# Minibinder variants against a bacterial GAF domain-containing protein

The target is a bacterial GAF domain-containing protein.

Target sequence: MQKNFTDSSFFALNRLIDVIYRDEEDVGDILFFIVSLATEVMGARGSTIRILEQGTFHLKLASSYGLTKAYLNSGAIDFGKSVTEILAGDIIVINDFENDSRIQNLNAARKEGVRSVIGLPFTVNDTTYTILRVYFGTKKVPSQDEIQFLNSLGKLSCLAIERAAIGHMRIAPTN

Starting binder sequence: MSRAEQYLNTPKFRRLKRGFKRYARTQRFSMEKVEELIDLVAKEYYIMHREEVEAYGATQEDLRQALLAFYLSDEDDQ

In silico complex, binder last:
């Protein structure tokens, strides 16, 4: 059978801690690692990381796993393009695309095989607004343990990205 | 205070007010741009949280006014 969620999440968080400690990866590789981990641990269909482009209210795709370019480029309602949850720092959950008026292009989601999403915002260096979105092929009501995992993943992701940025580039400005 | 005012002062909505103000000030948007973006943020937030907002008797216009008032205030936007 499959590993229980606690063991899988513990292993994933420890892998990310090892990445932070070793400090050998560039930011792009770390972002891909994060979307891959989130997808695996959550049993998801795929995930994205989007970053708020400086000087705009546009979320730029920074990394993805398990989702087709057709879906990523579809122009459908894309909760990954909404900036309100990033600005507020709030997790957003859509349990079922079929029963949520916020979804504008349900046909694109059906073709992709996605039915629900969890969005986890986090801010890197207090200046880079980032959101991880985890898409599921079924209805999803996240458990308390799953929310706790995502929160821990977000915090470790911030540390991993910050450390990689310092180690591979000039010191970034902070507020 | 009214239920709408209670909503606008919840920790959840205050986080949005602070996040918007911090981002807009960091980007040094003109006041005209700030007002345009407040309209957008209020609309998006209302769509994403409609049931909750309406349960408190708040409107999209209430959200917009609260965002604008907070942006113009001297309160800390950290």
């Amino acid at each position: 059978m499959q590993k229980n969620f606690t063991d899988s999440s513990f292993f994933a968080l420890n892998r990310l801690i090892d990445v932070i400690y070793r400090d050998e990866e560039d930011v792009g590789d770390i972002l891909f690692f994060i979307v891959s981990l989130a997808t695996e641990v959550m049993g998801a269909r795929g995930s994205t990381i989007r970053i708020l482009e400086q000087g705009t209210f546009h979320l730029k795709l920074a990394s993805s796993y398990g989702l087709t370019k057709a879906y990523l480029n579809s122009g459908a309602i894309d909760f990954g393009k909404s900036v309100t949850e990033i600005l507020a720092g709030d997790i957003i959950v859509i349990n079922d695309f079929e029963n949520d008026s916020r979804i504008q292009n349900l046909n694109a989601a059906r073709k992709e095989g996605v039915r629900s999403v969890i969005g986890l915002p986090f801010t890197v260096n207090d200046t880079t607004y980032t959101i991880l979105r985890v898409y599921f092929g079924t209805k999803k009501v996240p458990s308390q343990d799953e929310i706790q995992f995502l929160n821990s993943l977000g915090k470790l992701s911030c540390l991993a990205i910050e450390r990689a940025a310092i180690g591979h580039m000039r010191i970034a400005p902070t507020n | 205070m009214s239920r709408a005012e209670q909503y606008l002062n919840t920790p959840k909505f205050r986080r949005l007010k602070r996040g918007f103000k911090r981002y807009a000030r960091t980007q040094r948007f003109s006041m005209e741009k700030v007002e345009e973006l407040i309209d957008l943020v209020a609309k998006e937030y209302y769509i994403m949280h409609r049931e909750e907002v309406e349960a408190y008797g708040a409107t999209q216009e209430d959200l917009r006014q609260a965002l604008l008032a907070f942006y113009l205030s001297d309160e800390d936007d950290q």

All structures and binding effects described here are computed predictions, and none has been measured.

1. The binder bearing V41Q is predicted to engage the target about as tightly as the starting sequence, which remains the working design. Val41, in binder helix 3, rests against target Phe57, and glutamine keeps that contact. A longer, flexible polar side chain appears to be tolerated here.

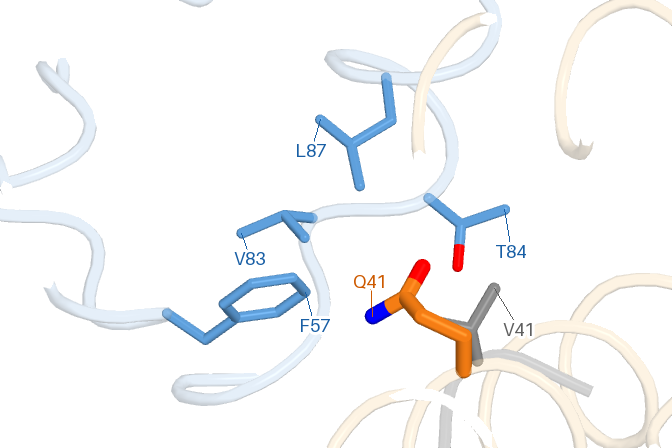
V41Q, with the old side chain in gray, the new one in orange, and target Phe57, Val83, Thr84 and Leu87 in blue. These views use one predicted model apiece and draw its polar contacts as dashes; the text follows the consensus of the predictions, so the two can differ.

2. From what the model says, M48Y likely has little effect on binding, and it is not kept. In helix 3, Met48 lies against target Ile92 and Arg102. Tyrosine retains Arg102 and exchanges Ile92 for Ser82, apparently an even trade.

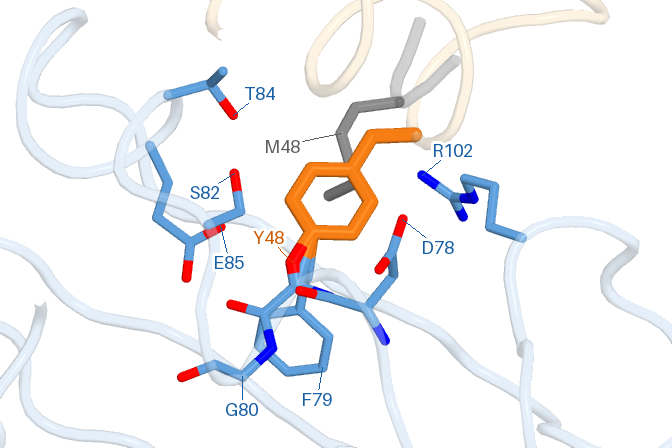
M48Y among target residues including Phe79, Ser82 and Arg102.

3. After M48V, the computed affinity is about the same, so methionine stays. The shorter valine reaches target Arg102 but loses Ile92, while binder Glu44 gains a hydrogen bond to the backbone of target Val83. Either that bond compensates, or the lost contact contributes little.

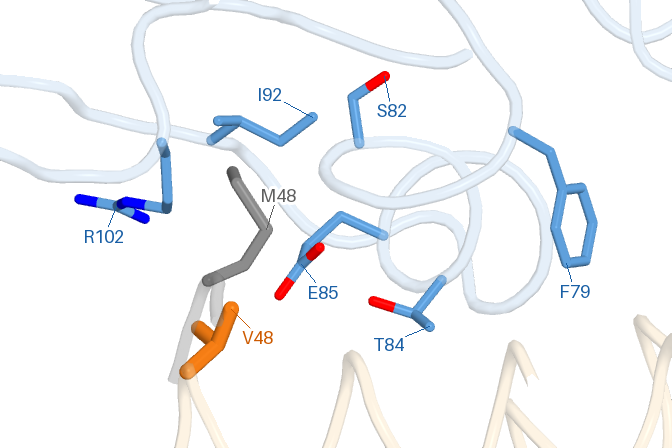
M48V with target Phe79, Thr84, Ile92 and Arg102.

4. No effect on affinity is expected from L16A, and the working design is unchanged. Leu16 in helix 2 meets target Thr84 and Ala88, whereas alanine only grazes Ala88. Binder Val41 picks up target Thr84, and binder Phe29 loses target Phe57. The bulk of the leucine seems dispensable in this background.

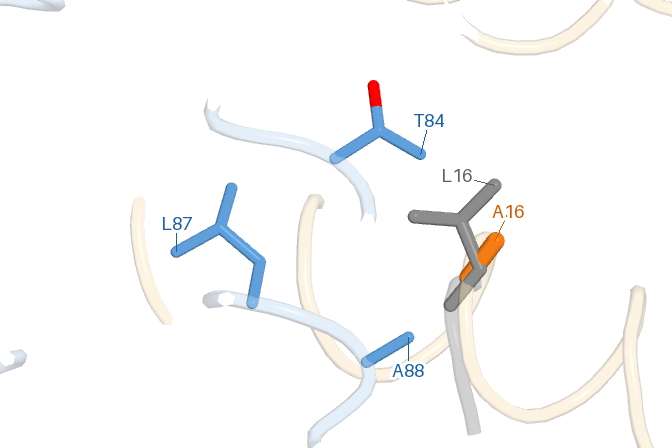
L16A beside target Thr84, Leu87 and Ala88.

5. E44Y is predicted to leave the binder about as potent at binding as the working design, and it is set aside. Glu44 in helix 3 only brushes target Val83 and Thr84. Tyrosine settles against target Gly80 and Lys81, but binder Phe29 loses target Phe57, which may offset the new contacts.

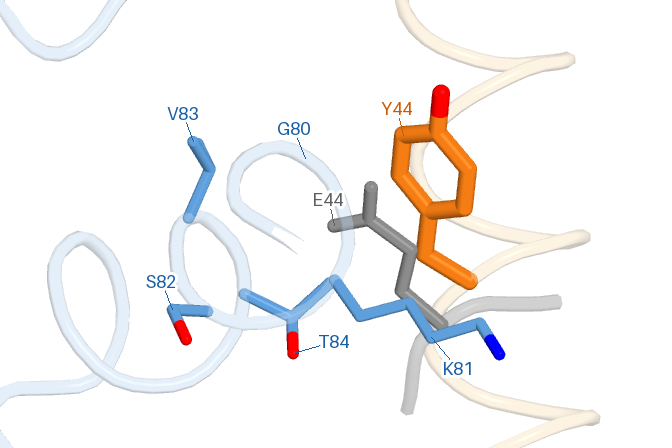
E44Y with the target stretch from Gly80 to Thr84.

6. Taken alone, the V41F variant is predicted to bind less tightly than the working design, and it is dropped. Val41 contacts target Phe57, but the phenylalanine variant cannot be placed reliably on the target, so there are no new contacts to interpret. Since glutamine is tolerated, a plausible cause is that the rigid ring does not fit.

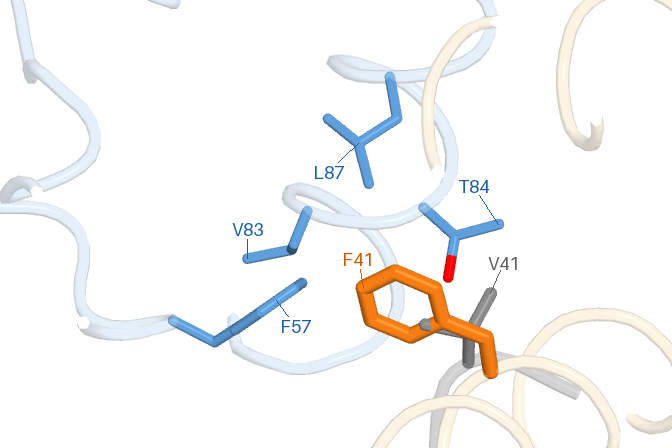
V41F with target Phe57, Val83, Thr84 and Leu87.

7. The binder bearing T26H engages the target, as modelled, about as tightly as the working design does. Thr26 in helix 2 has no consistent partner on the target, while histidine reaches target Thr127. This added contact seems to be worth little, and the substitution is not retained.

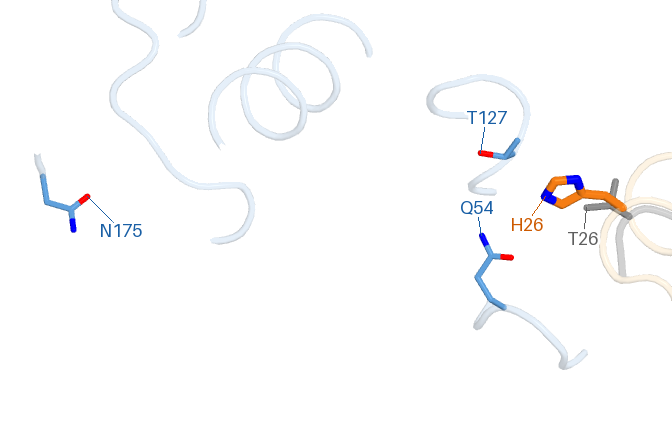
T26H with target Gln54, Thr127 and Asn175.

8. According to the model, H49Y likely enhances binding, and this variant becomes the working design. His49 in helix 3 makes no lasting contact, whereas tyrosine lightly touches target Ile92 and Arg102. Its longer aromatic side chain and hydroxyl may suit this mixed nonpolar and polar patch, although such faint contacts explain the gain only in part.

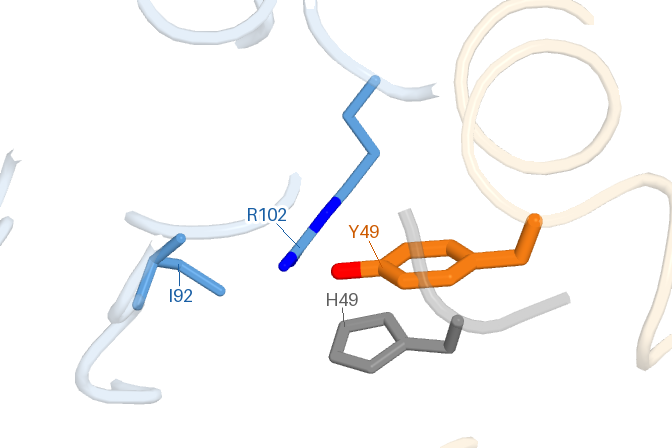
H49Y beside target Ile92 and Arg102.

9. After M48D, the predicted affinity is essentially unchanged, and Met48 is retained. In the working design, methionine leans on target Arg102; aspartate meets target Phe79 instead and shows no salt bridge to the arginine. With tyrosine, valine and aspartate all tolerated, position 48 appears to have little preference for size or charge.

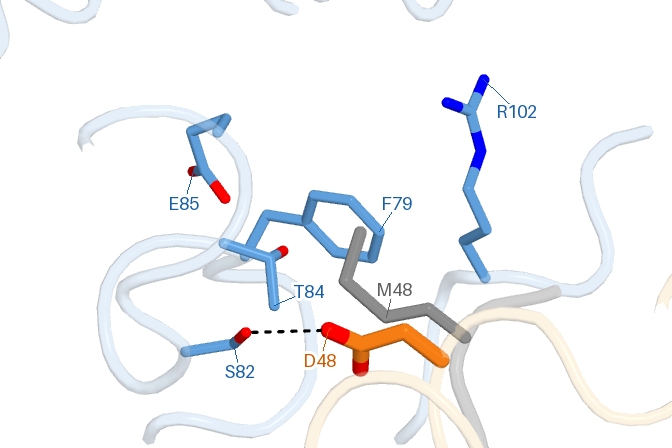
M48D with target Phe79, Ser82, Glu85 and Arg102.

10. The expected effect of K12H on affinity is negligible, so it is not carried forward. Lys12 in helix 2 has only glancing contact with target Asp90, and histidine forms a hydrogen bond to it. That bond may do little more than replace interactions with water and the loose charge attraction of the lysine.

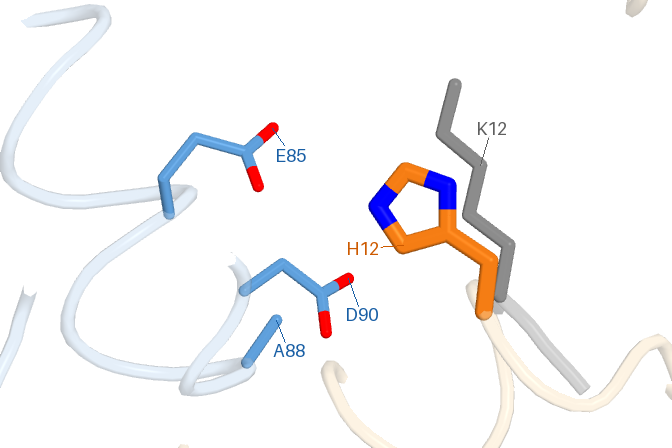
K12H with target Glu85, Ala88 and Asp90.

11. I38A is predicted to render the binder far more potent at binding than the working design, and it is carried forward with H49Y. Neither isoleucine nor alanine at this helix 3 position holds a contact with the target, so the effect is probably indirect. Binder Tyr23 and Lys33 gain hydrogen bonds to the backbone of target Gly55, and Lys33 also comes against target Phe57. Meanwhile, binder Arg15 loses its packing with target Ala88, and binder Phe20 leaves target Phe57 and Leu87. The small, helix-favoring alanine may let the binder helices settle differently against the target loop around Gly55.

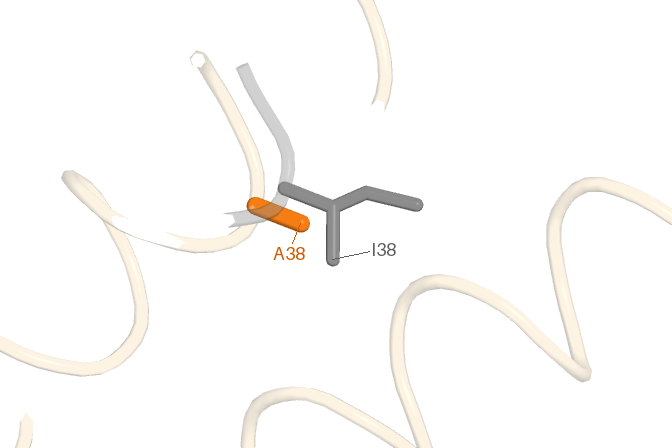
I38A, with no target residue near enough to be drawn.

12. Taken alone, the G19N variant is expected to bind more tightly than the working design, which it replaces. Gly19 in helix 2 only skims target Leu87 and Tyr129. Asparagine lies against Leu87 and hydrogen-bonds to its backbone, which probably accounts for the gain. Nearby, binder Leu16 shifts from target Thr84 to Leu87, binder Tyr23 gives up Leu87, and the backbone of binder Val41 loses a hydrogen bond to Thr84.

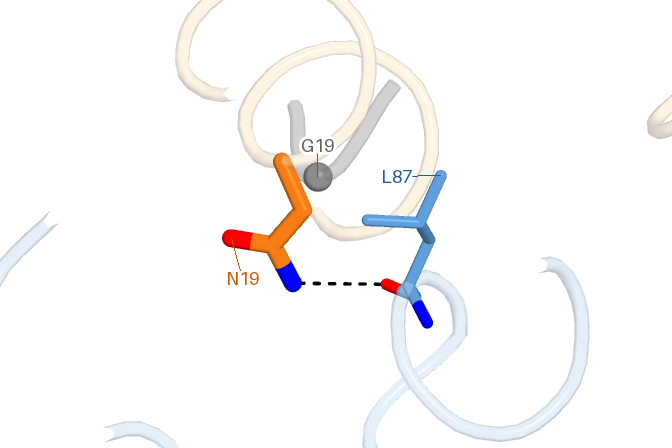
G19N beside target Leu87.

13. The binder bearing Y23W is predicted to engage the target less tightly than the working design does, so tyrosine stays. From helix 2, Tyr23 sits against target Leu52 and Tyr129 and hydrogen-bonds to the backbones of target Glu53 and Thr56. Tryptophan keeps that packing and extends it to Glu53 and Gln54, but loses the bond to Glu53. Binder Phe29 gains target Thr56, while binder Gln27 loses its packing with target Gly55. The broader ring apparently cannot make up for the polar fit of tyrosine to this loop.

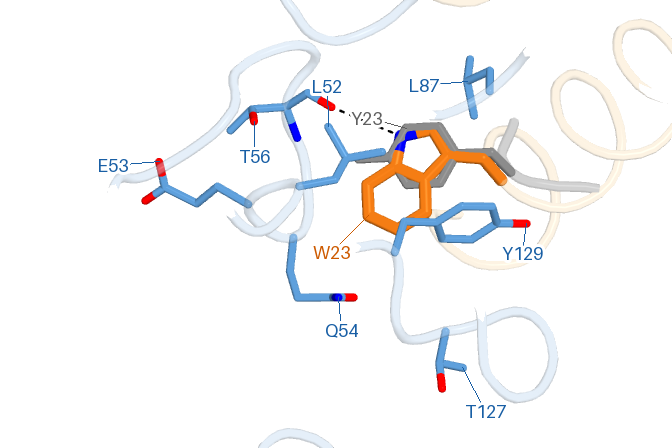
Y23W with target Leu52, Glu53, Gln54, Thr56 and Tyr129.

14. The model suggests that V41L likely makes no real difference to binding, and it is not adopted. Val41 now has only marginal contact with target Val83, Thr84 and Leu87. Leucine fits more closely against the latter two, and binder Lys12 gains contact with target Asp90. As with glutamine, a modest increase in size seems to be accommodated without benefit.

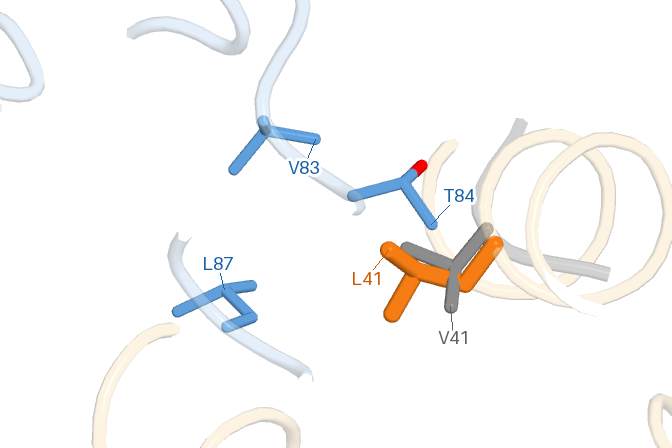
V41L with target Val83, Thr84 and Leu87.

15. After Y45I, the computed affinity is lower, and the working design stands. Tyr45 in helix 3 covers target Ala88, whereas isoleucine contacts target Thr84 instead; binder Lys12 again gains target Asp90. The shorter, branched side chain is probably a poor replacement for an aromatic ring that reaches Ala88.

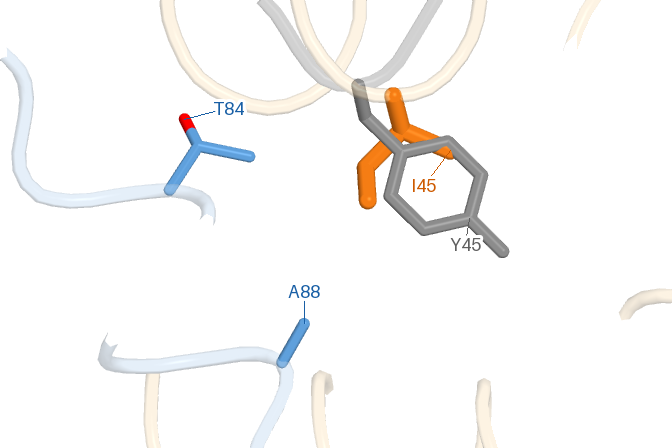
Y45I beside target Thr84 and Ala88.

The best design overall carries G19N/I38A/H49Y. It is predicted to bind far better than the starting design, and its interface is modelled with confidence.

Final binder sequence: MSRAEQYLNTPKFRRLKRNFKRYARTQRFSMEKVEELADLVAKEYYIMYREEVEAYGATQEDLRQALLAFYLSDEDDQ

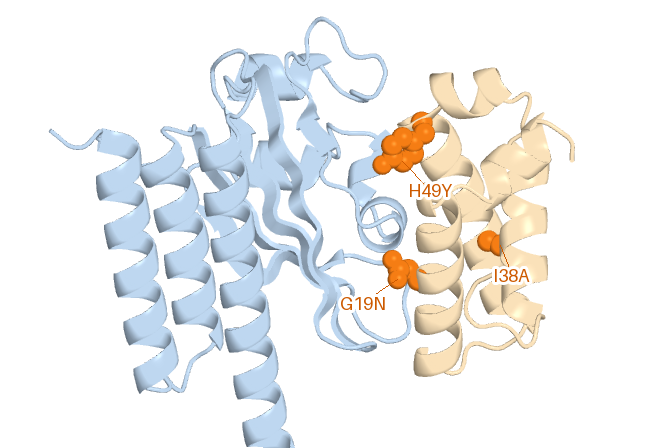
The whole final complex, with the target in pale blue, the binder in pale orange and the G19N/I38A/H49Y side chains as orange spheres.

The predictions favor a binder that combines hydrogen bonds to the target backbone with nonpolar packing in two regions. At the target loop from Glu53 to Phe57, binder Tyr23, Gln27 and Lys33 supply the backbone bonds, while binder Phe29, Lys33, Glu36, Leu37 and Leu40 surround target Phe57. Along the target helix from Val83 to Ala88, binder Asn19 and Arg15 bond to the backbone, binder Glu44 bonds to target Thr84, and binder Leu16 and Tyr45 cover target Ala88. Just beyond it, binder Arg15 forms a salt bridge with target Asp90. In the final model, binder Tyr49 also hydrogen-bonds to Asp90 and rests against target Ile92. Several of these positions are never varied, so their importance is inferred from contacts alone.

Among the binder positions tested, the predictions favor a small amide at 19, tyrosine at 23, 45 and 49, and alanine at 38, even though that residue lies off the interface. They disfavor tryptophan at 23, isoleucine at 45 and phenylalanine at 41, where valine, leucine and glutamine are all acceptable. Position 48 tolerates varied chemistry, and the substitutions tried at 12, 16, 26 and 44 leave predicted binding about the same, so an added contact alone is weak grounds for keeping a substitution.